# Side-chain changes in a minibinder against a Eubacteriales phosphohydrolase

## The target surface

The binder covered a patch of helices and loops on a metal-dependent phosphohydrolase from Eubacteriales, modelled from a sequence that may represent a single domain. The patch combined acidic and basic residues with aromatic and aliphatic side chains.

Target sequence: MNRDEAYEELKVRLYDKELLRHSLAVEAVMKEFAKYYDADIEMWGLAGLLHDIDSEKAAGDSQKHSLLAAQILENFDIDESIIYCIRAQNDYQKIPRKRKMDKVLYAANHLTKLITYCADRLPDKNISDVTAQTVIENITKSDVQGINFEHIKHYKELNITLLEFVEITLNAMQKAFDNLRI

Starting minibinder, 66 residues: MDREIREELRRRLKRRGAFEDEDAEKLLEAIEAGDYEAFKEYFPDPAEYRAQKRLYEEVLRERRRR

The predicted pose of the binder on its target:
Amino acid sequence: MNRDEAYEELKVRLYDKELLRHSLAVEAVMKEFAKYYDADIEMWGLAGLLHDIDSEKAAGDSQKHSLLAAQILENFDIDESIIYCIRAQNDYQKIPRKRKMDKVLYAANHLTKLITYCADRLPDKNISDVTAQTVIENITKSDVQGINFEHIKHYKELNITLLEFVEITLNAMQKAFDNLRI
Amino acid sequence: MDREIREELRRRLKRRGAFEDEDAEKLLEAIEAGDYEAFKEYFPDPAEYRAQKRLYEEVLRERRRR
């Protein structure tokens, strides 16, 4: 399964434009972390792109989420390590995250949601105006529905600072969405 | 396991998911020994074990054909 095939399959299953935008954001973030770690950019990107493919089918059932994604993805020619990575996001699966790819997706997925939240609170909703300082302040001061801040704290397993983690994630999103302004 | 094969497998593991070197070595030891209990410490998933073992066997076949 190449990226174009994965994107078409995602569009068939995600009707909510915000869920699709989130999936595209996490793809961009995962690619930037793959570059940072000198890893397989396409593989990490696919993990990010596909991580929520079951979101509308799961319908808020946190025990089924990621498991339904794995069931969908088993029907395609996709690397088993991507499927494992997606399953490992769900704490109910209780499977270890030993690869940096697994750890990045686990933490950066929710940081991506927080950055989107920060952008939505701006008058123009322009992600280019979001600063790393604002994001860090919200990590320490906020309780936002749908964002698991405990996942974000797992950036510590990546041997990078909080500032580095936020800057890589934010810059990846800003680059991706500045080019897609709607 | 042949040193060249082990280095190729470690390189592929590192390139894909970016393992720490120590974890990659322990994972390779488990695969080489056929020791799923040791493998399970890292990936408690029989499908992942079979996939990694197939990769190992495929690399071994490639090296023998040279």

On the target, Asp38, Ala39 and Asp40 formed a loop preceding the helical residues Met43 and Trp44. Asp79 led into a helix carrying Glu80, Ser81, Tyr84 and Arg87. A further loop presented Pro96, Lys98 and Arg99, followed by Lys100 and Met101 in a helix.

Every structure here was predicted, and each effect came from comparing computed interfaces, with nothing measured. In each round, a script changed the parent sequence, meaning the best design so far, and the variant was ranked against it.

## The end of binder helix 1 and the flanking loops

In round 1, F19L/Y42R ranked lower than the starting design. The binder's loop residue Phe19 had rested against target Lys98 and Arg99, and Tyr42 in helix 3 against Lys98. The variant could not be placed confidently, so its new contacts were unknown. Losing both rings and adding a positive charge beside a basic loop may have contributed.

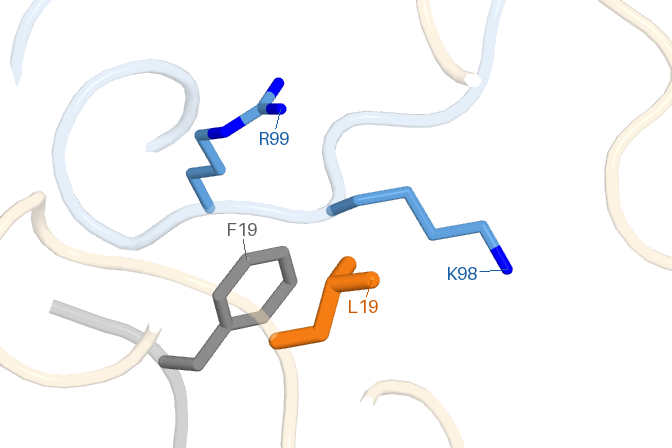
F19L near target Lys98 and Arg99, with the old side chain in gray, the new one in orange and target residues in blue. Each close-up shows one of several predicted models, with close polar atoms joined by dashes; the text follows the consensus of the predictions, so the two can differ.

Round 2 introduced A18L/E20Y/P44V, which also ranked lower. In the binder's loops, Ala18 had touched target Trp44 and Lys100, Glu20 had formed a salt bridge with Lys100, and Pro44 had met Pro96. No reliable arrangement emerged. Tyrosine could not replace the charge pair, and leucine may have been too bulky for the alanine site.

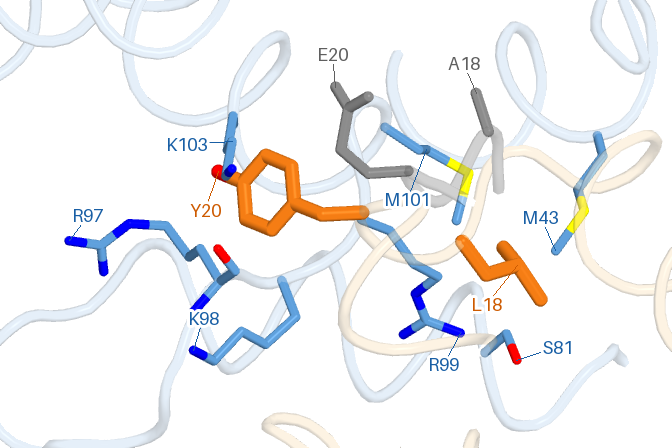
A18L/E20Y laid onto the parent's pose, with target residues including Lys98, Arg99 and Met101.

A lower rank followed R16K/F19Q/A51K in round 3. Binder Arg16, in helix 1, had lain against target Met43, made a backbone hydrogen bond with Trp44 and paired with Asp79. Lysine kept the charge but lacked arginine's broad hydrogen-bonding head. Gln19 put a polar group where a ring had met Lys98 and Arg99, and Lys51 replaced a helix 4 alanine that only grazed Glu80. The variant's placement was uncertain, and no single change could be blamed.

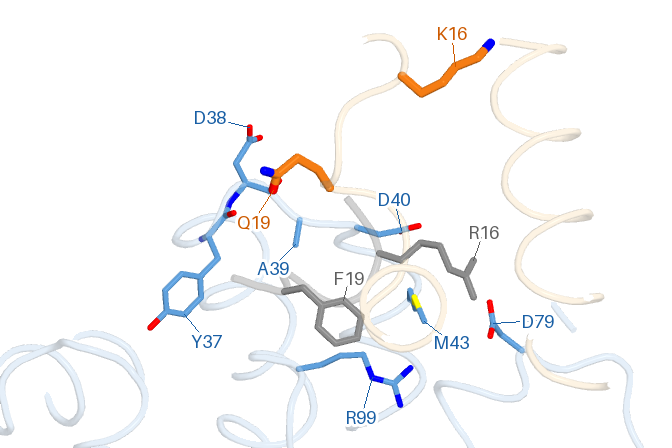
R16K/F19Q superimposed on the parent's pose, near target Asp40, Met43, Asp79 and Arg99.

R15Y/G17E/F43D ranked lower in round 4. In binder helix 1, Arg15 had made a backbone-to-backbone hydrogen bond with target Asp40, and Gly17 had bonded likewise with Lys100 and Met101. The loop residue Phe43 had lain against Tyr84 and Arg99. The prediction gave no dependable complex, perhaps because a side chain at 17 obstructed the close backbone approach or because aspartate could not replace the ring at 43.

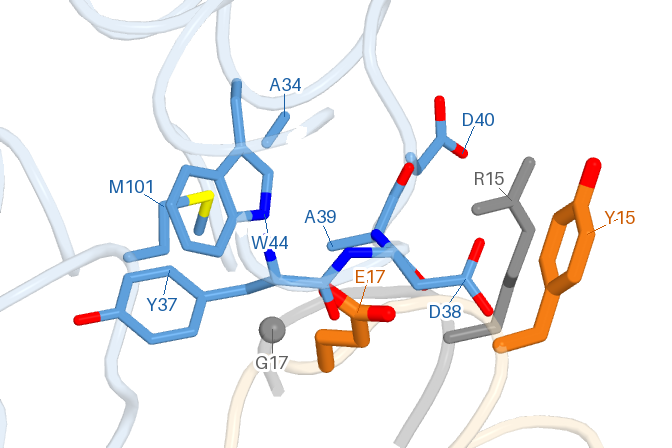
R15Y/G17E laid onto the parent's pose, beside target Ala39, Asp40, Trp44 and Met101.

Round 5 tested R15N/R16N/Q52S, and the variant ranked lower, with no well-defined binding mode. Binder Gln52, in helix 4, had made only marginal contact with target Ser81, and the bond from residue 15 to Asp40 did not use its side chain. The likeliest cost was therefore at 16, where a short, neutral asparagine could not form the salt bridge with Asp79.

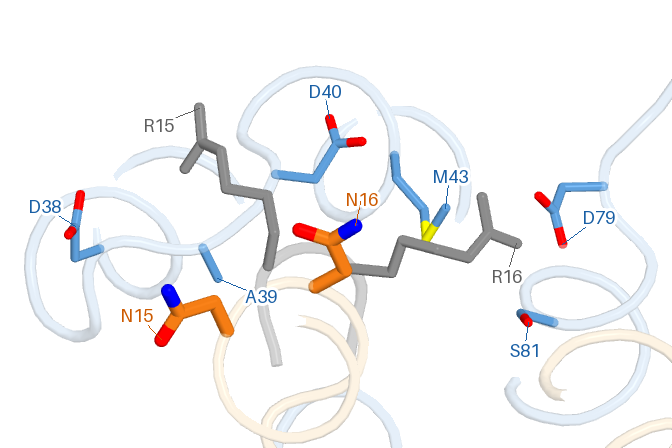
R15N/R16N with target Asp38, Ala39, Asp40, Met43, Asp79 and Ser81.

## Binder helices 3 and 4 and the loop between them

In round 6, G17Q/D45Y/E48W ranked below the parent sequence. Binder Asp45, in the loop, had touched target Tyr84 and paired with Arg87. Glu48, in helix 4, had hydrogen-bonded to Ser81 and paired with Arg99. The variant gave up both acids and the glycine that approached Lys100 and Met101, and it found no trustworthy position. These possible costs could not be separated.

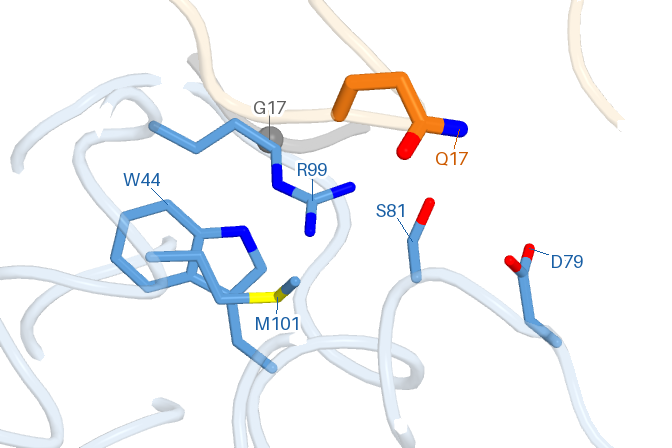
G17Q overlaid on the parent's pose, near target Trp44, Arg99 and Met101.

D45S/E48R, in round 7, likewise ranked lower and left the complex unresolved. Serine removed the binder's charge partner for target Arg87, while arginine at 48 would have faced the like-charged Arg99. Together, the changes probably made this face of the binder a poor electrostatic match.

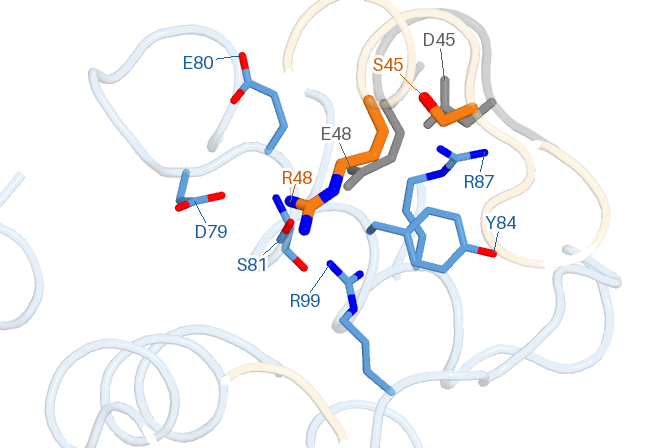
D45S/E48R laid onto the parent's pose, with target Ser81, Tyr84, Arg87 and Arg99.

The round 8 variant, Y42F/R54D, ranked lower. Phenylalanine retained the ring that binder Tyr42 had set against target Lys98. Aspartate, however, reversed the charge of Arg54 in helix 4, which had formed a salt bridge with Glu80. Repulsion there was a plausible cause, although the model was too uncertain to show it.

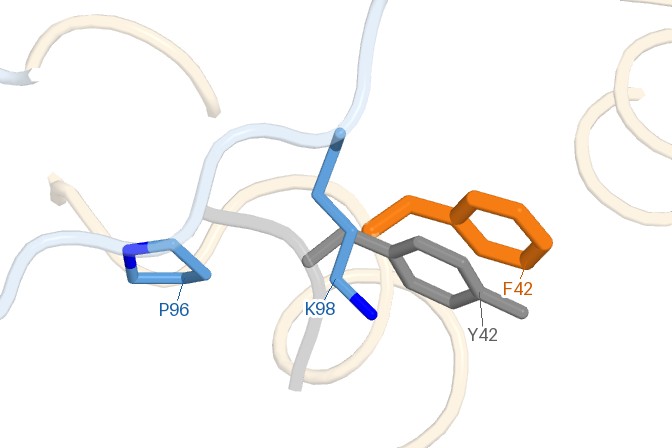
Y42F beside target Pro96 and Lys98.

## Binder positions 15 to 19 and the facing target loops

In round 9, R15L/F19M ranked far higher and became the parent sequence. Binder Leu15 kept the backbone hydrogen bond with target Asp40 and added a nonpolar contact with Ala39. Met19 stayed against Arg99 but lacked the contact that phenylalanine had made with Lys98. Leucine may have suited the small hydrophobic surface of Ala39, and flexible methionine the aliphatic stem of Arg99, but neither was tested alone.

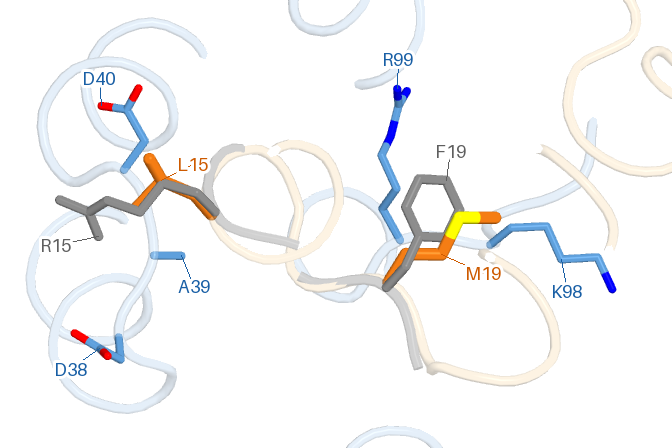
R15L/F19M with target Asp38, Ala39, Asp40, Lys98 and Arg99.

Against this new parent, A18N/E48D ranked far lower in round 10. Binder Ala18 had touched target Trp44 and Lys100 and shared a backbone hydrogen bond with the latter. Glu48 had bonded to the side chain and backbone of Ser81 and paired with Arg99. The variant had no convincing fit. Asparagine may have crowded position 18, and aspartate may have been too short to reproduce the glutamate's contacts.

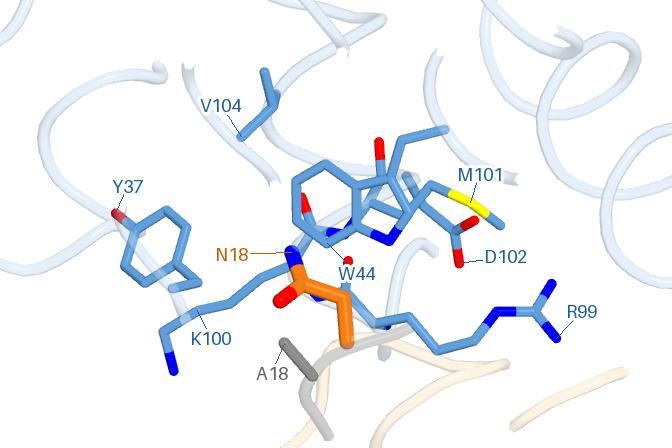
A18N superimposed on the parent's pose, among target residues including Trp44, Arg99, Lys100 and Met101.

Round 11 combined L15V/R16Q/A18G and ranked far lower, with the binder's position left in doubt. Valine and glycine trimmed the side chains that had touched target Ala39, Trp44 and Lys100. In the parent, binder Arg16 had engaged Met43, Trp44, Asp79 and Ser81, despite lying close to the positive Arg99. Glutamine would have relieved that repulsion, but at the price of the Asp79 salt bridge.

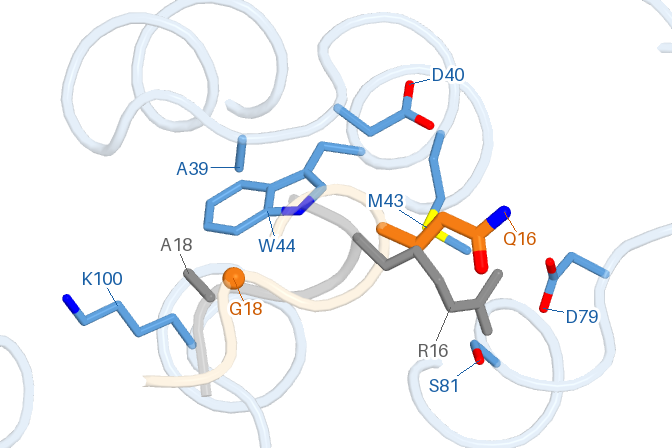
R16Q/A18G with target residues including Met43, Trp44, Asp79 and Lys100.

A far lower rank also resulted from M19Q/A51S in round 12. Binder Met19 had lain along target Arg99, and Ala51 now sat against Glu80 in the parent. Both replacements were similar in size to the originals but more polar, and no credible complex was obtained. This suggested that at least one site favored a nonpolar side chain.

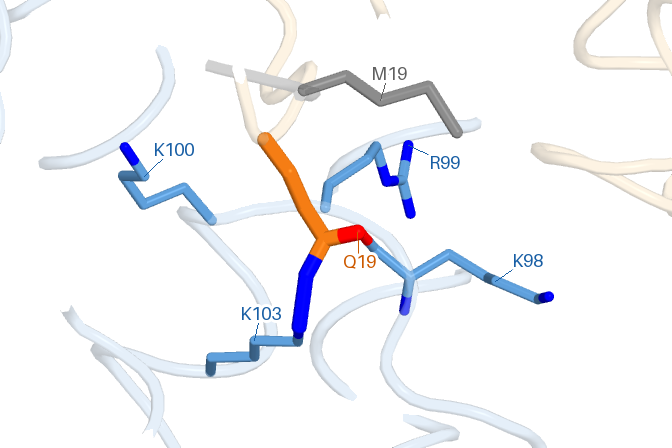
M19Q near target Lys98, Arg99, Lys100 and Lys103.

L15R/A18D ranked far lower in round 13 and could not be positioned with confidence. Restoring the binder's original arginine removed the leucine that had met target Ala39. Aspartate at 18 might have been attracted to Lys100, but it also brought extra bulk and a charge next to the ring of Trp44.

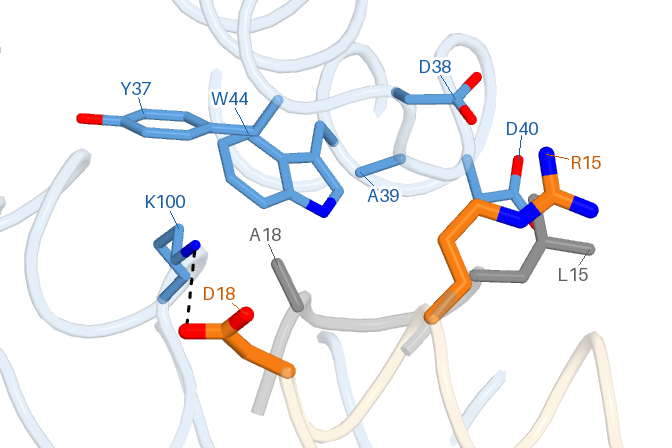
L15R/A18D beside target Ala39, Asp40, Trp44 and Lys100.

In round 14, R16V/M19E/E41L ranked far lower, again without a reliable structure. Valine could not supply the polar side-chain contacts of binder Arg16 with target Asp79 and Ser81. Glutamate at 19 offered Arg99 an opposite charge in place of a nonpolar surface, but any benefit was not enough. Binder Glu41, in helix 3, had only brushed Pro96 and Lys98, so its contacts explained little.

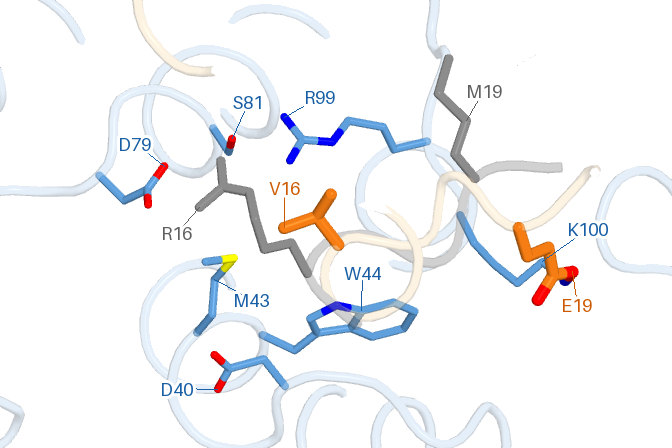
R16V/M19E with target residues including Met43, Trp44, Asp79 and Arg99.

## Contacts around target Lys100 and Glu80

G17E/A51D ranked far lower in round 15. It placed acids at binder Gly17, which had bonded to the backbone of target Lys100 and Met101, and at Ala51, which had touched the acidic Glu80. The prediction was too uncertain to show new contacts. Crowding at 17 and repulsion at 51 were both reasonable explanations.

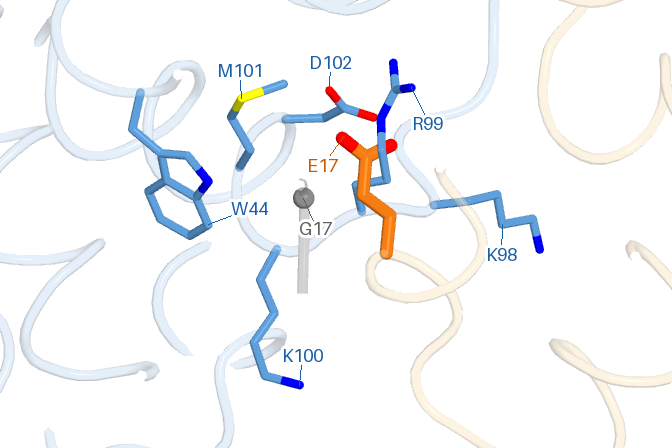
G17E laid onto the parent's pose, near target Trp44, Arg99, Lys100 and Met101.

Round 16 brought A18G/Y42L, which ranked far higher and replaced the parent sequence. Binder Gly18 gave up the alanine's nonpolar contacts with target Trp44 and Lys100 but preserved the backbone hydrogen bond to Lys100. Leu42 lay against Lys98, as tyrosine had, and binder Arg16 was no longer close to target Arg99. A second consecutive glycine may have let the loop settle more favorably, though the leucine could also have been responsible. A18G had appeared in round 11 too, so its value evidently could not be judged from that combination.

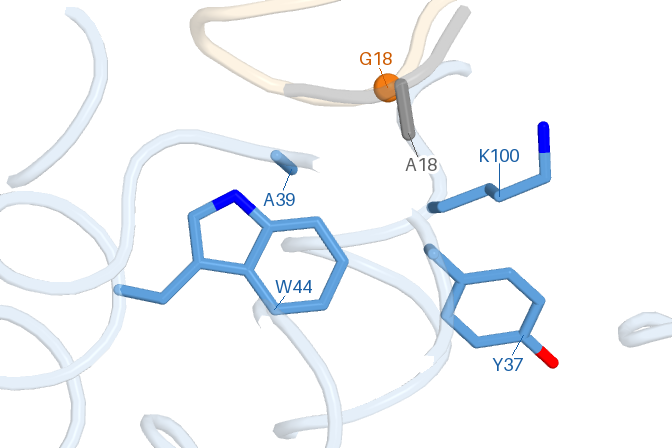
A18G with target Tyr37, Ala39, Trp44 and Lys100.

In round 17, R10K/L15V/E48F ranked higher and was carried forward. Binder Phe48 traded the glutamate's hydrogen bond and salt bridge for broad contact with target Glu80, Ser81, Tyr84 and Arg99. Val15 retained the backbone bond to Asp40 but lost Ala39, and binder Pro44 lost contacts it had made in the parent with Tyr84 and Ile95. Position 10, in helix 1, made no consistent target contact with either side chain. The new ring was the most plausible source of the gain, although it was not isolated. The larger tryptophan in round 6 had come with two other changes and was not a direct comparison.

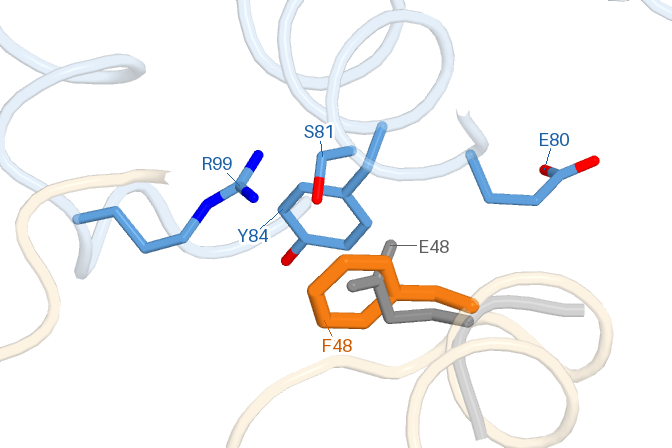
E48F among target Glu80, Ser81, Tyr84 and Arg99.

## What the target surface favored

The round 17 variant was the best design overall. It differed from the start by R10K/R15V/A18G/F19M/Y42L/E48F, ranked far higher than the start and had a confidently predicted interface.

Final sequence: MDREIREELKRRLKVRGGMEDEDAEKLLEAIEAGDYEAFKELFPDPAFYRAQKRLYEEVLRERRRR

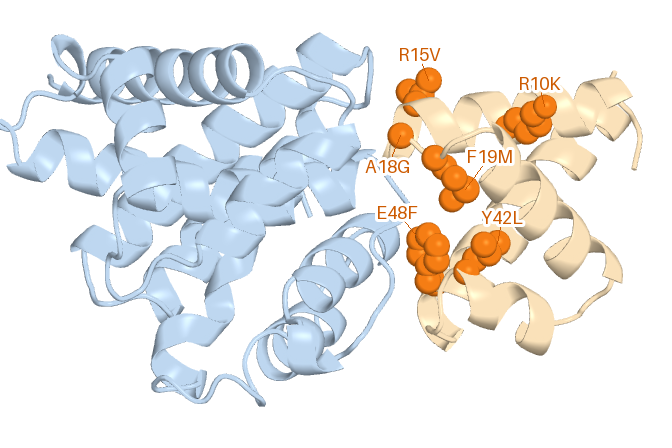
The whole final complex, with the target in pale blue, the binder in pale orange and side chains that differ from the start as orange spheres.

Because changes always came in groups, the preferences at individual positions remained inferences. The predictions favored a binder segment, residues 15 to 18, whose backbone could hydrogen-bond to target Asp40, Lys100 and Met101. It did best with leucine or valine at 15, glycine at 17 and 18, and arginine at 16 to reach Met43, Trp44, Asp79 and Ser81. Every variant that replaced Arg16 or Gly17 ranked lower, which pointed to the importance of both and suggested that the round 11 loss came mainly from R16Q.

Around target Tyr84, Pro96 and Arg99, the predictions favored nonpolar binder side chains: Met19, Phe43, Pro44 and Phe48, with a small Ala51 against Glu80. Binder Glu20 and Asp45 supplied the acids for target Lys100 and Arg87. Leu42 was retained, but neither it nor Arg54 was among the final interface contacts. The changes to avoid, on this computed evidence, were replacing Arg16, adding a side chain at 17, exceeding alanine in size at 18, making 19, 43 or 51 polar, and placing like charges against the target's basic loop or Glu80.